Client: The target is pyridoxamine 5'-phosphate oxidase from Marinomonas spartinae, possibly just one domain of it: MTMSTDTSQMSNQIKTILETVTSLQLATLSLQNRPFSSYAPYALGENCFYLLVSELSPHTHHLHNHPIGCVMIVQQESESNNPYLRPRVQYDVTAEFIEQDSEEWTTGIQLLTDRFGETVTTLVAQKDFYLVRLDPEKVNFIQQFKNDYVIDDTVLY

The starting design is an 82-residue minibinder: MRREYERVLRGLERRFPRAVASFREAEDDPEFQEAMEGIFLRRTPEEVVELLADILERALENPELRAVYAQAVGRMFRFLDR

Where does it sit?

Consultant: Binder helices 3, 4 and 5 cover two target loops, one holding E55 and L56, the other Q126, K127 and D128. Helix 3 also reaches target L31, P58, H61, H62 and H64, while helix 5 meets target T122 and L123. All structures and binding outcomes here are computed, not measured.

Client: The first candidate has two mutations in helix 5, Y69K and A72H. Y69 packs against target L56, D128 and F129 and hydrogen-bonds to D128; A72 grazes target S57. Does the pair compromise recognition of the target?

Consultant: Yes, predicted recognition is compromised, so the start remains the running best. K69 forms a salt bridge with D128, but binder R58 loses its own, and H72 finds no steady partner. The new charge pair probably cannot replace the ring's packing.

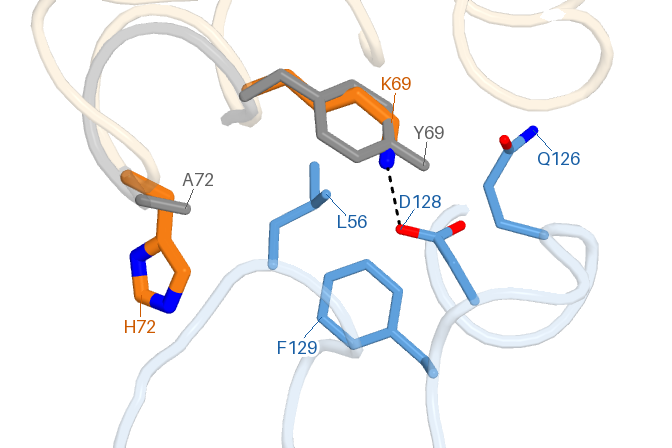
Y69K and A72H near target L56, Q126, D128 and F129, with old side chains gray, new ones orange and target residues blue. Dashes in these pictures mark polar contacts in a single prediction; the text follows the consensus of the predictions, so the two can differ.

Client: Take L52F and R58D, in helix 4. L52 just brushes target L56; R58 hydrogen-bonds to target Q126 and pairs with D128. State whether this is favourable or unfavourable for binding.

Consultant: Favourable in the prediction, and it becomes the running best. F52 packs on L56, D58 keeps the Q126 bond, and binder E64 gains a hydrogen bond to target T119. Better burial of L56 may outweigh the lost salt bridge, though neither mutation can be credited alone.

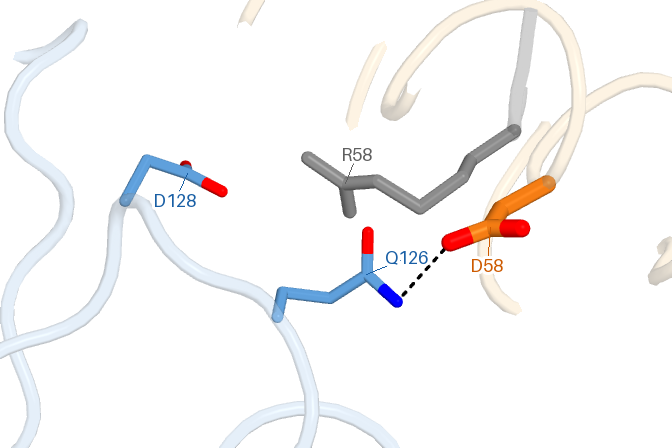
R58D beside target Q126 and D128.

Client: Next are I39T in helix 3 and I55V in helix 4. I39 lightly touches target E55, L56 and H61; I55 rests against target D128. Do they favour binding or disfavour it?

Consultant: They strongly disfavour predicted binding. T39 stays peripheral, V55 contacts L56 instead of D128, and binder D58 and Y69 lose hold of target Q126. The smaller side chains may support the helices less well.

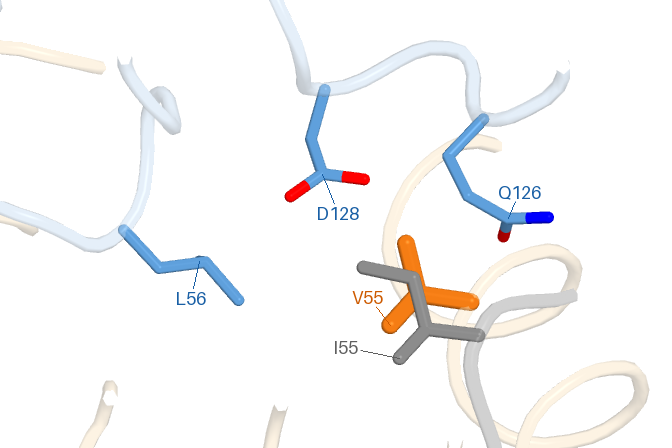
I55V with target L56, Q126 and D128.

Client: R43N and M76L are both in binder loops. R43 makes a salt bridge with target E55, and M76 packs on target L56. Is recognition compromised?

Consultant: Yes, severely: the prediction finds no reliable binding arrangement. Asparagine lacks arginine's reach and charge, a plausible cause, but M76L may contribute.

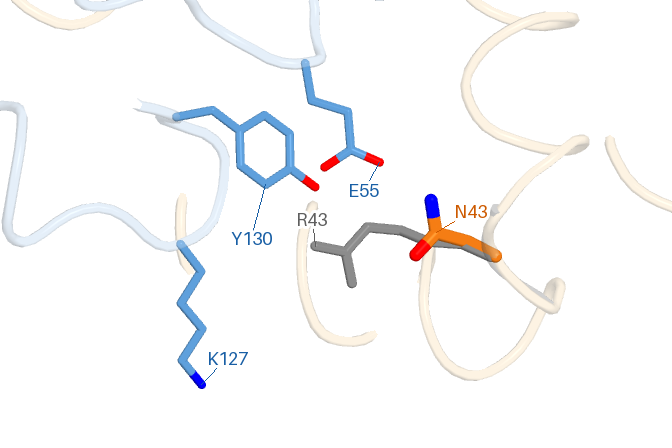
R43N, laid onto the earlier design's pose, with target E55, K127 and Y130.

Client: Consider A35Y in helix 3 and E64N in helix 5. A35 grazes target L56 and H61; E64 hydrogen-bonds to target T119. Favourable or unfavourable?

Consultant: Very unfavourable, as modelled. Y35 reaches L56, but N64 has no steady contact, and binder E31 and E34 lose packing on target P58 and H62. The large ring may displace helix 3, while asparagine may be too short for T119.

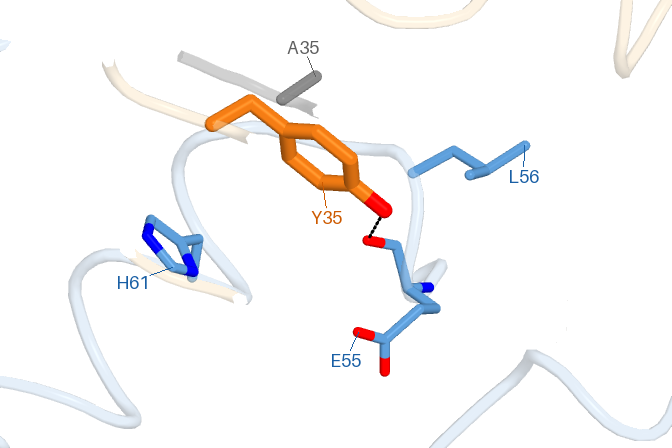
A35Y among target E55, L56 and H61.

Client: What about I55R and F77M? Binder I55 lies against target D128, and F77, in the loop after helix 5, against target L56. Do they favour binding or disfavour it?

Consultant: They are predicted to disfavour it heavily, leaving no dependable pose. Arginine might seem a match for D128, but a long charged chain may fit poorly here, and methionine gives up the ring beside L56.

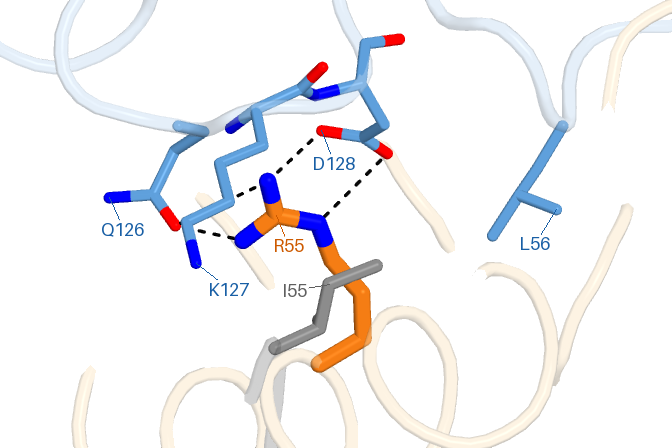
I55R with target L56, Q126, K127 and D128.

Client: Now Y69E and F77L. In the running best, Y69 packs on target L56 and F129 and hydrogen-bonds to Q126 and D128; F77 also covers L56. Do these compromise recognition?

Consultant: Yes, drastically in the prediction, which settles on no convincing complex. Two rings leave L56 together, and a negative charge arrives near D128. Either could be responsible.

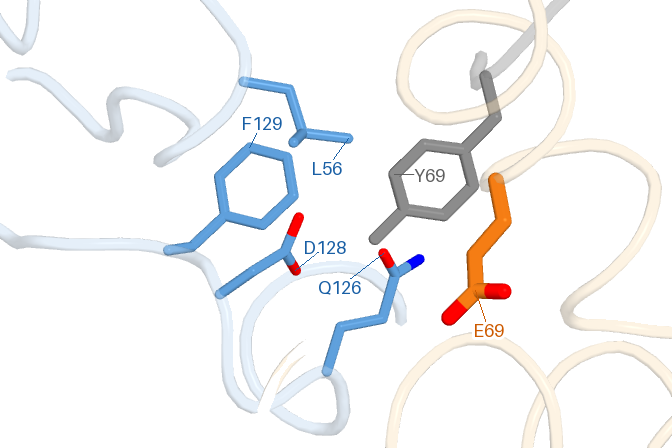
Y69E with target L56, Q126, D128 and F129.

Client: L65N and V73Q are in helix 5. L65 packs on target T122 and Q126, V73 on target S54 and L56. State whether they are favourable or unfavourable.

Consultant: Highly unfavourable for computed binding. Q73 contacts L56 and F129 and hydrogen-bonds to D128, but N65 hardly reaches T122, and the binder's bonds to target Q126 from D58 and to T119 from E64 disappear. Polar replacements probably loosen this helix's nonpolar face.

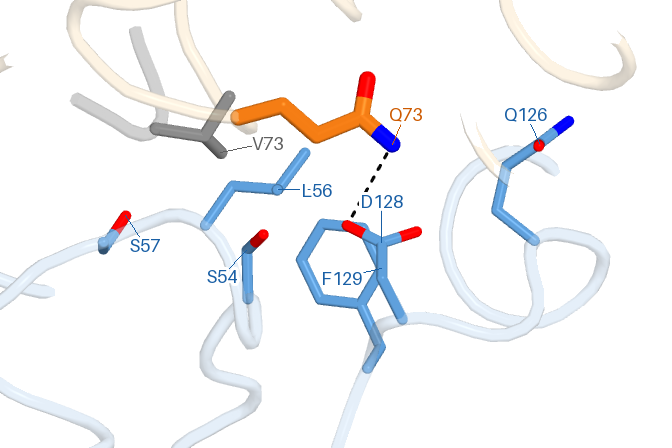
V73Q with target S54, L56, S57, Q126, D128 and F129.

Client: G74N and F77Y alter the loop after helix 5. G74 skims target L56, S57 and P58, while F77 packs on L56. Is binding favoured or disfavoured?

Consultant: Strongly disfavoured, the prediction says. N74 hydrogen-bonds to the L56 backbone and Y77 keeps its packing, yet binder M76 leaves L56 and Y69 leaves target Q126. The loop may need glycine's flexibility, or may not accommodate the added hydroxyl.

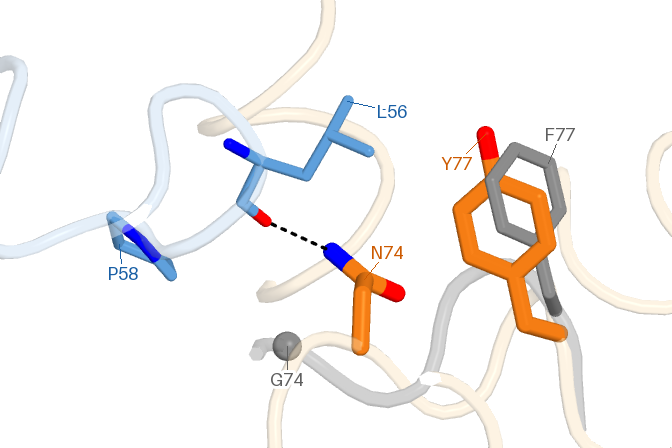
G74N and F77Y near target L56 and P58.

Client: Take G38K in helix 3 with L51M in helix 4. The G38 backbone hydrogen-bonds to target H61, and L51 packs on target K127 and D128. Do they compromise recognition?

Consultant: Yes, badly, with no trustworthy pose predicted. Lysine may crowd a spot where glycine lets the helix approach closely, though its effect cannot be separated from methionine's.

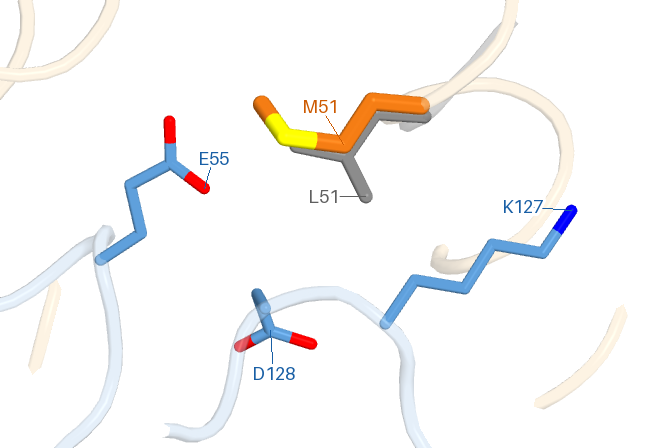
L51M, laid onto the earlier design's pose, with target E55, K127 and D128.

Client: Then F52Y with G74W. Binder F52 packs on target L56, which G74 only brushes. Favourable or unfavourable?

Consultant: Unfavourable, as computed. Both new rings pack on L56, but binder M76 loses that contact and V73 loses target S54. The added bulk seems to displace existing packing.

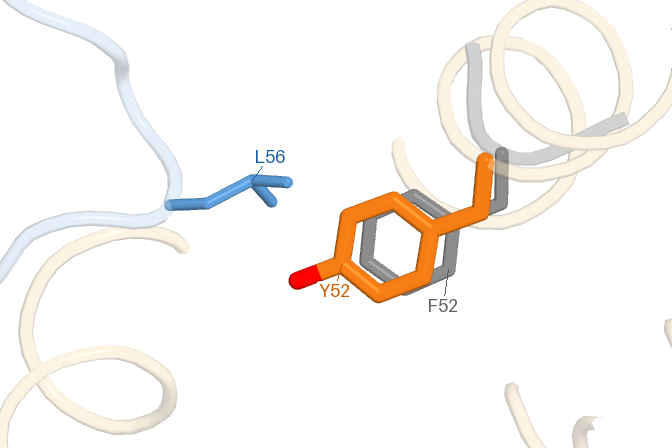
F52Y beside target L56.

Client: Next are L41W in helix 3 and D54S in helix 4. L41 grazes target L31; D54 forms a salt bridge with target K127. Do they favour binding or disfavour it?

Consultant: They disfavour modelled binding by a wide margin. W41 packs on target H64 and binder V73 gains hydrogen bonds to target S57, but S54 has no steady partner and binder I55 leaves D128. The gains apparently cannot offset a looser hold on the K127 loop.

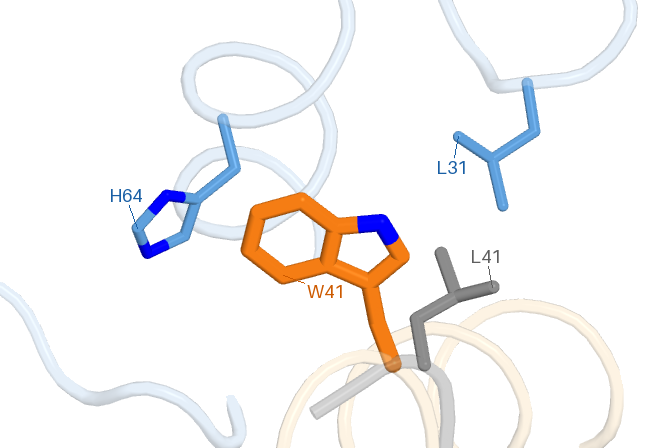
L41W with target L31 and H64.

Client: Consider E34R and L65F. E34, in helix 3, hydrogen-bonds to target H62 and the L31 backbone; L65 packs on target T122 and Q126. Is recognition compromised?

Consultant: Yes, greatly; no credible complex is predicted. Arginine cannot accept hydrogen bonds as glutamate does, and phenylalanine may be too bulky for leucine's place.

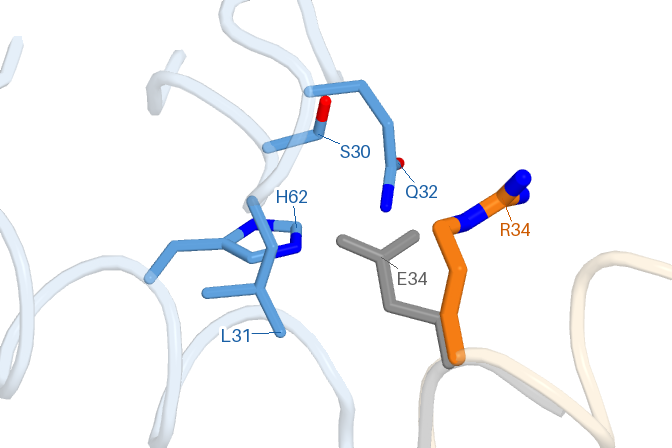
E34R, laid onto the earlier design's pose, with target S30, L31, Q32 and H62.

Client: Now E37V and V73A. E37, in helix 3, lies against target L31; V73 contacts target S54 and L56. State whether they are favourable or unfavourable.

Consultant: Unfavourable in the prediction. V37 scarcely reaches L31, and A73 keeps L56 but loses S54. Both shorter side chains probably leave the surface less well filled.

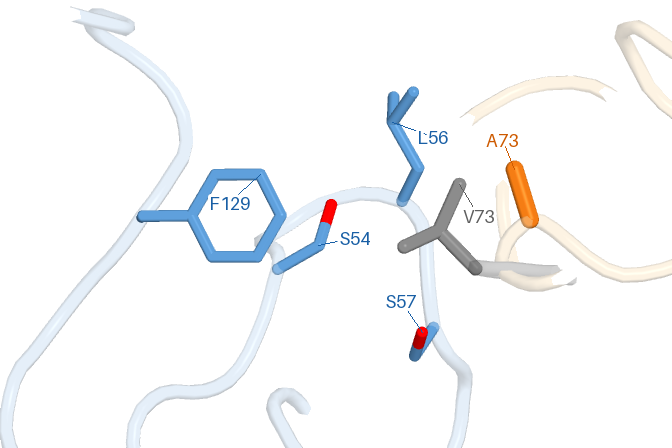
V73A with target S54, L56, S57 and F129.

Client: What about A35V and A72Q? Binder A35 grazes target L56 and H61, and A72 has no steady contact. Do they favour binding or disfavour it?

Consultant: They favour predicted binding, giving a new running best. V35 packs on L56, P58 and H61, and binder I39 gains target E55, although the G38 hydrogen bond and M76 packing go. Q72 only brushes target Y39 and S57, so valine filling a small gap is the likelier explanation, though it is not isolated.

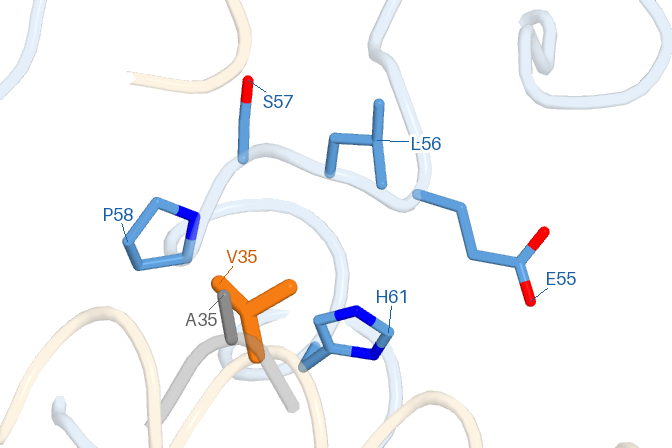
A35V among target E55, L56, S57, P58 and H61.

Client: Take V73G and M76I. Binder V73 packs on target S54 and L56; M76 now only grazes L56. Do they compromise recognition?

Consultant: Yes, modelled recognition suffers. G73 hardly touches L56, I76 has no steady contact, and binder I39 and R43 lose packing on target E55. Glycine probably leaves a hole and may weaken the helix.

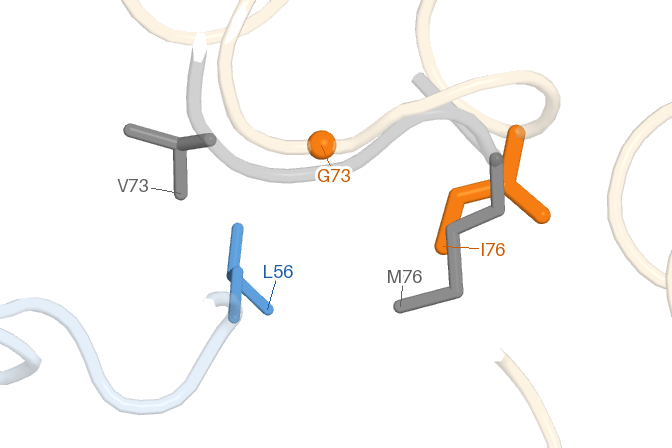
V73G and M76I near target L56, with the old binder laid onto the new pose.

Client: Next come V35Y and D54Q. Binder V35 contacts target L56, P58 and H61, and D54 pairs with target K127. Favourable or unfavourable?

Consultant: Very unfavourable for expected binding. Y35 loses P58, and Q54 touches K127 without a salt bridge. Binder F52 also leaves L56, and Y69 leaves target F129. As with A35Y, tyrosine looks oversized here, but the lost charge may matter too.

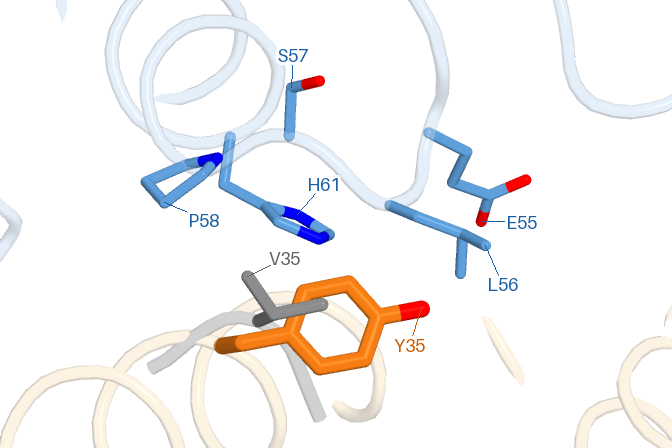
V35Y among target E55, L56, S57, P58 and H61.

Client: L51I and F52L are neighbours in helix 4. L51 packs on target K127 and D128, F52 on target L56. Is binding favoured or disfavoured?

Consultant: Disfavoured, by prediction. I51 shifts to target E55, and L52 makes no steady contact. Binder R43 gains a hydrogen bond to target Y130, but D54 and D58 lose their bonds to K127 and Q126. This fits phenylalanine helping to seat helix 4, without proving it.

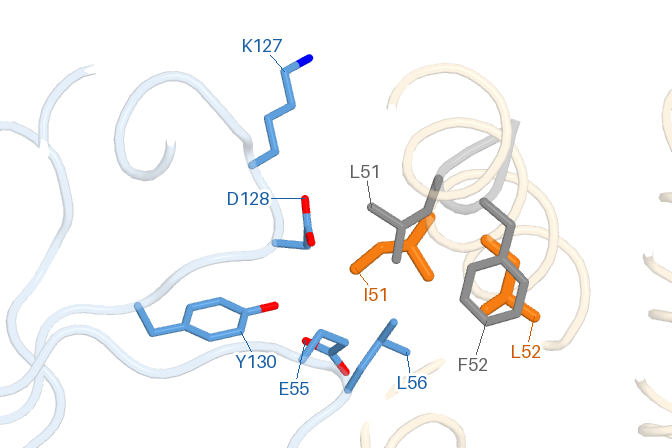
L51I and F52L with target E55, L56, K127, D128 and Y130.

Client: Consider R42H and D54Y. R42, in helix 3, hydrogen-bonds to target H61 and packs on H64; D54 pairs with target K127. Do they compromise recognition?

Consultant: Yes, predicted recognition falls sharply. H42 only skims H64, and Y54 packs on K127 without pairing charges. All three replacements of D54 accompany large losses, suggesting its charge matters, although each comes with another mutation.

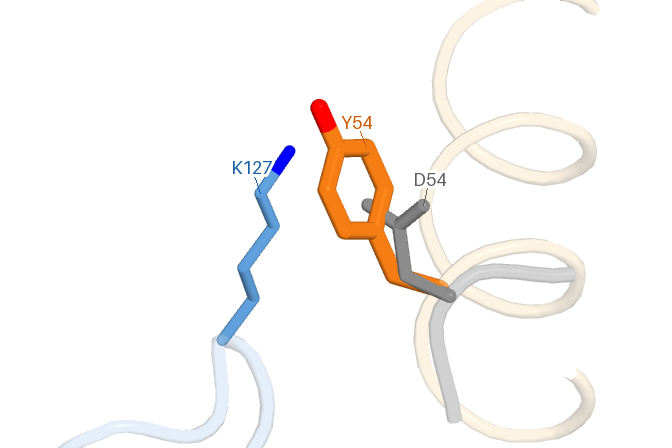
D54Y beside target K127.

Client: Which design is best overall?

Consultant: The one carrying A35V, L52F, R58D and A72Q. It is predicted to bind far better than the start, with a confidently modelled interface: MRREYERVLRGLERRFPRAVASFREAEDDPEFQEVMEGIFLRRTPEEVVELFADILEDALENPELRAVYAQQVGRMFRFLDR

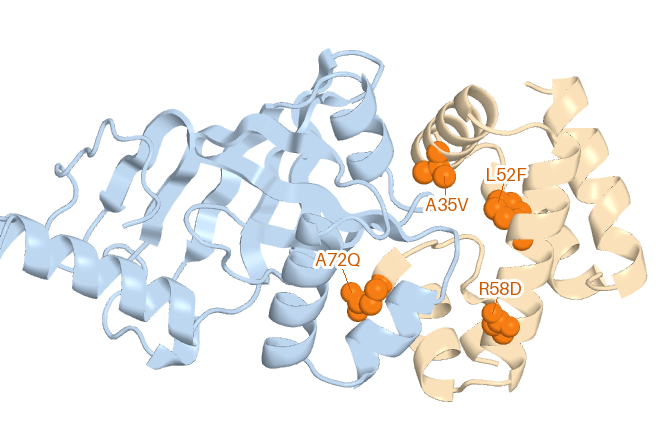
The final complex, with the target pale blue, the binder pale orange and side chains that differ from the start as orange spheres.

Client: What does this target want from a binder?

Consultant: The predictions favour a snug, largely nonpolar surround for target L56: small branched side chains at binder positions 35 and 73, phenylalanines at 52 and 77, and a tyrosine at 69 that also hydrogen-bonds to target D128. Aliphatic binder residues L51, I55, L65 and V68 cover the target's K127 loop and the helix bearing T122 and L123.

Around that centre, they favour matched polar partners: binder E34 with target H62 and the L31 backbone, R42 with H61, R43 with E55, D54 with K127, D58 with Q126, and E64 with T119.

They argue against a large ring at binder position 35, replacing the glycines at 38 and 74, shrinking 73, putting charges at 55 or 69, and giving up the acid at 54. Because the mutations come in pairs, each of these preferences remains an inference.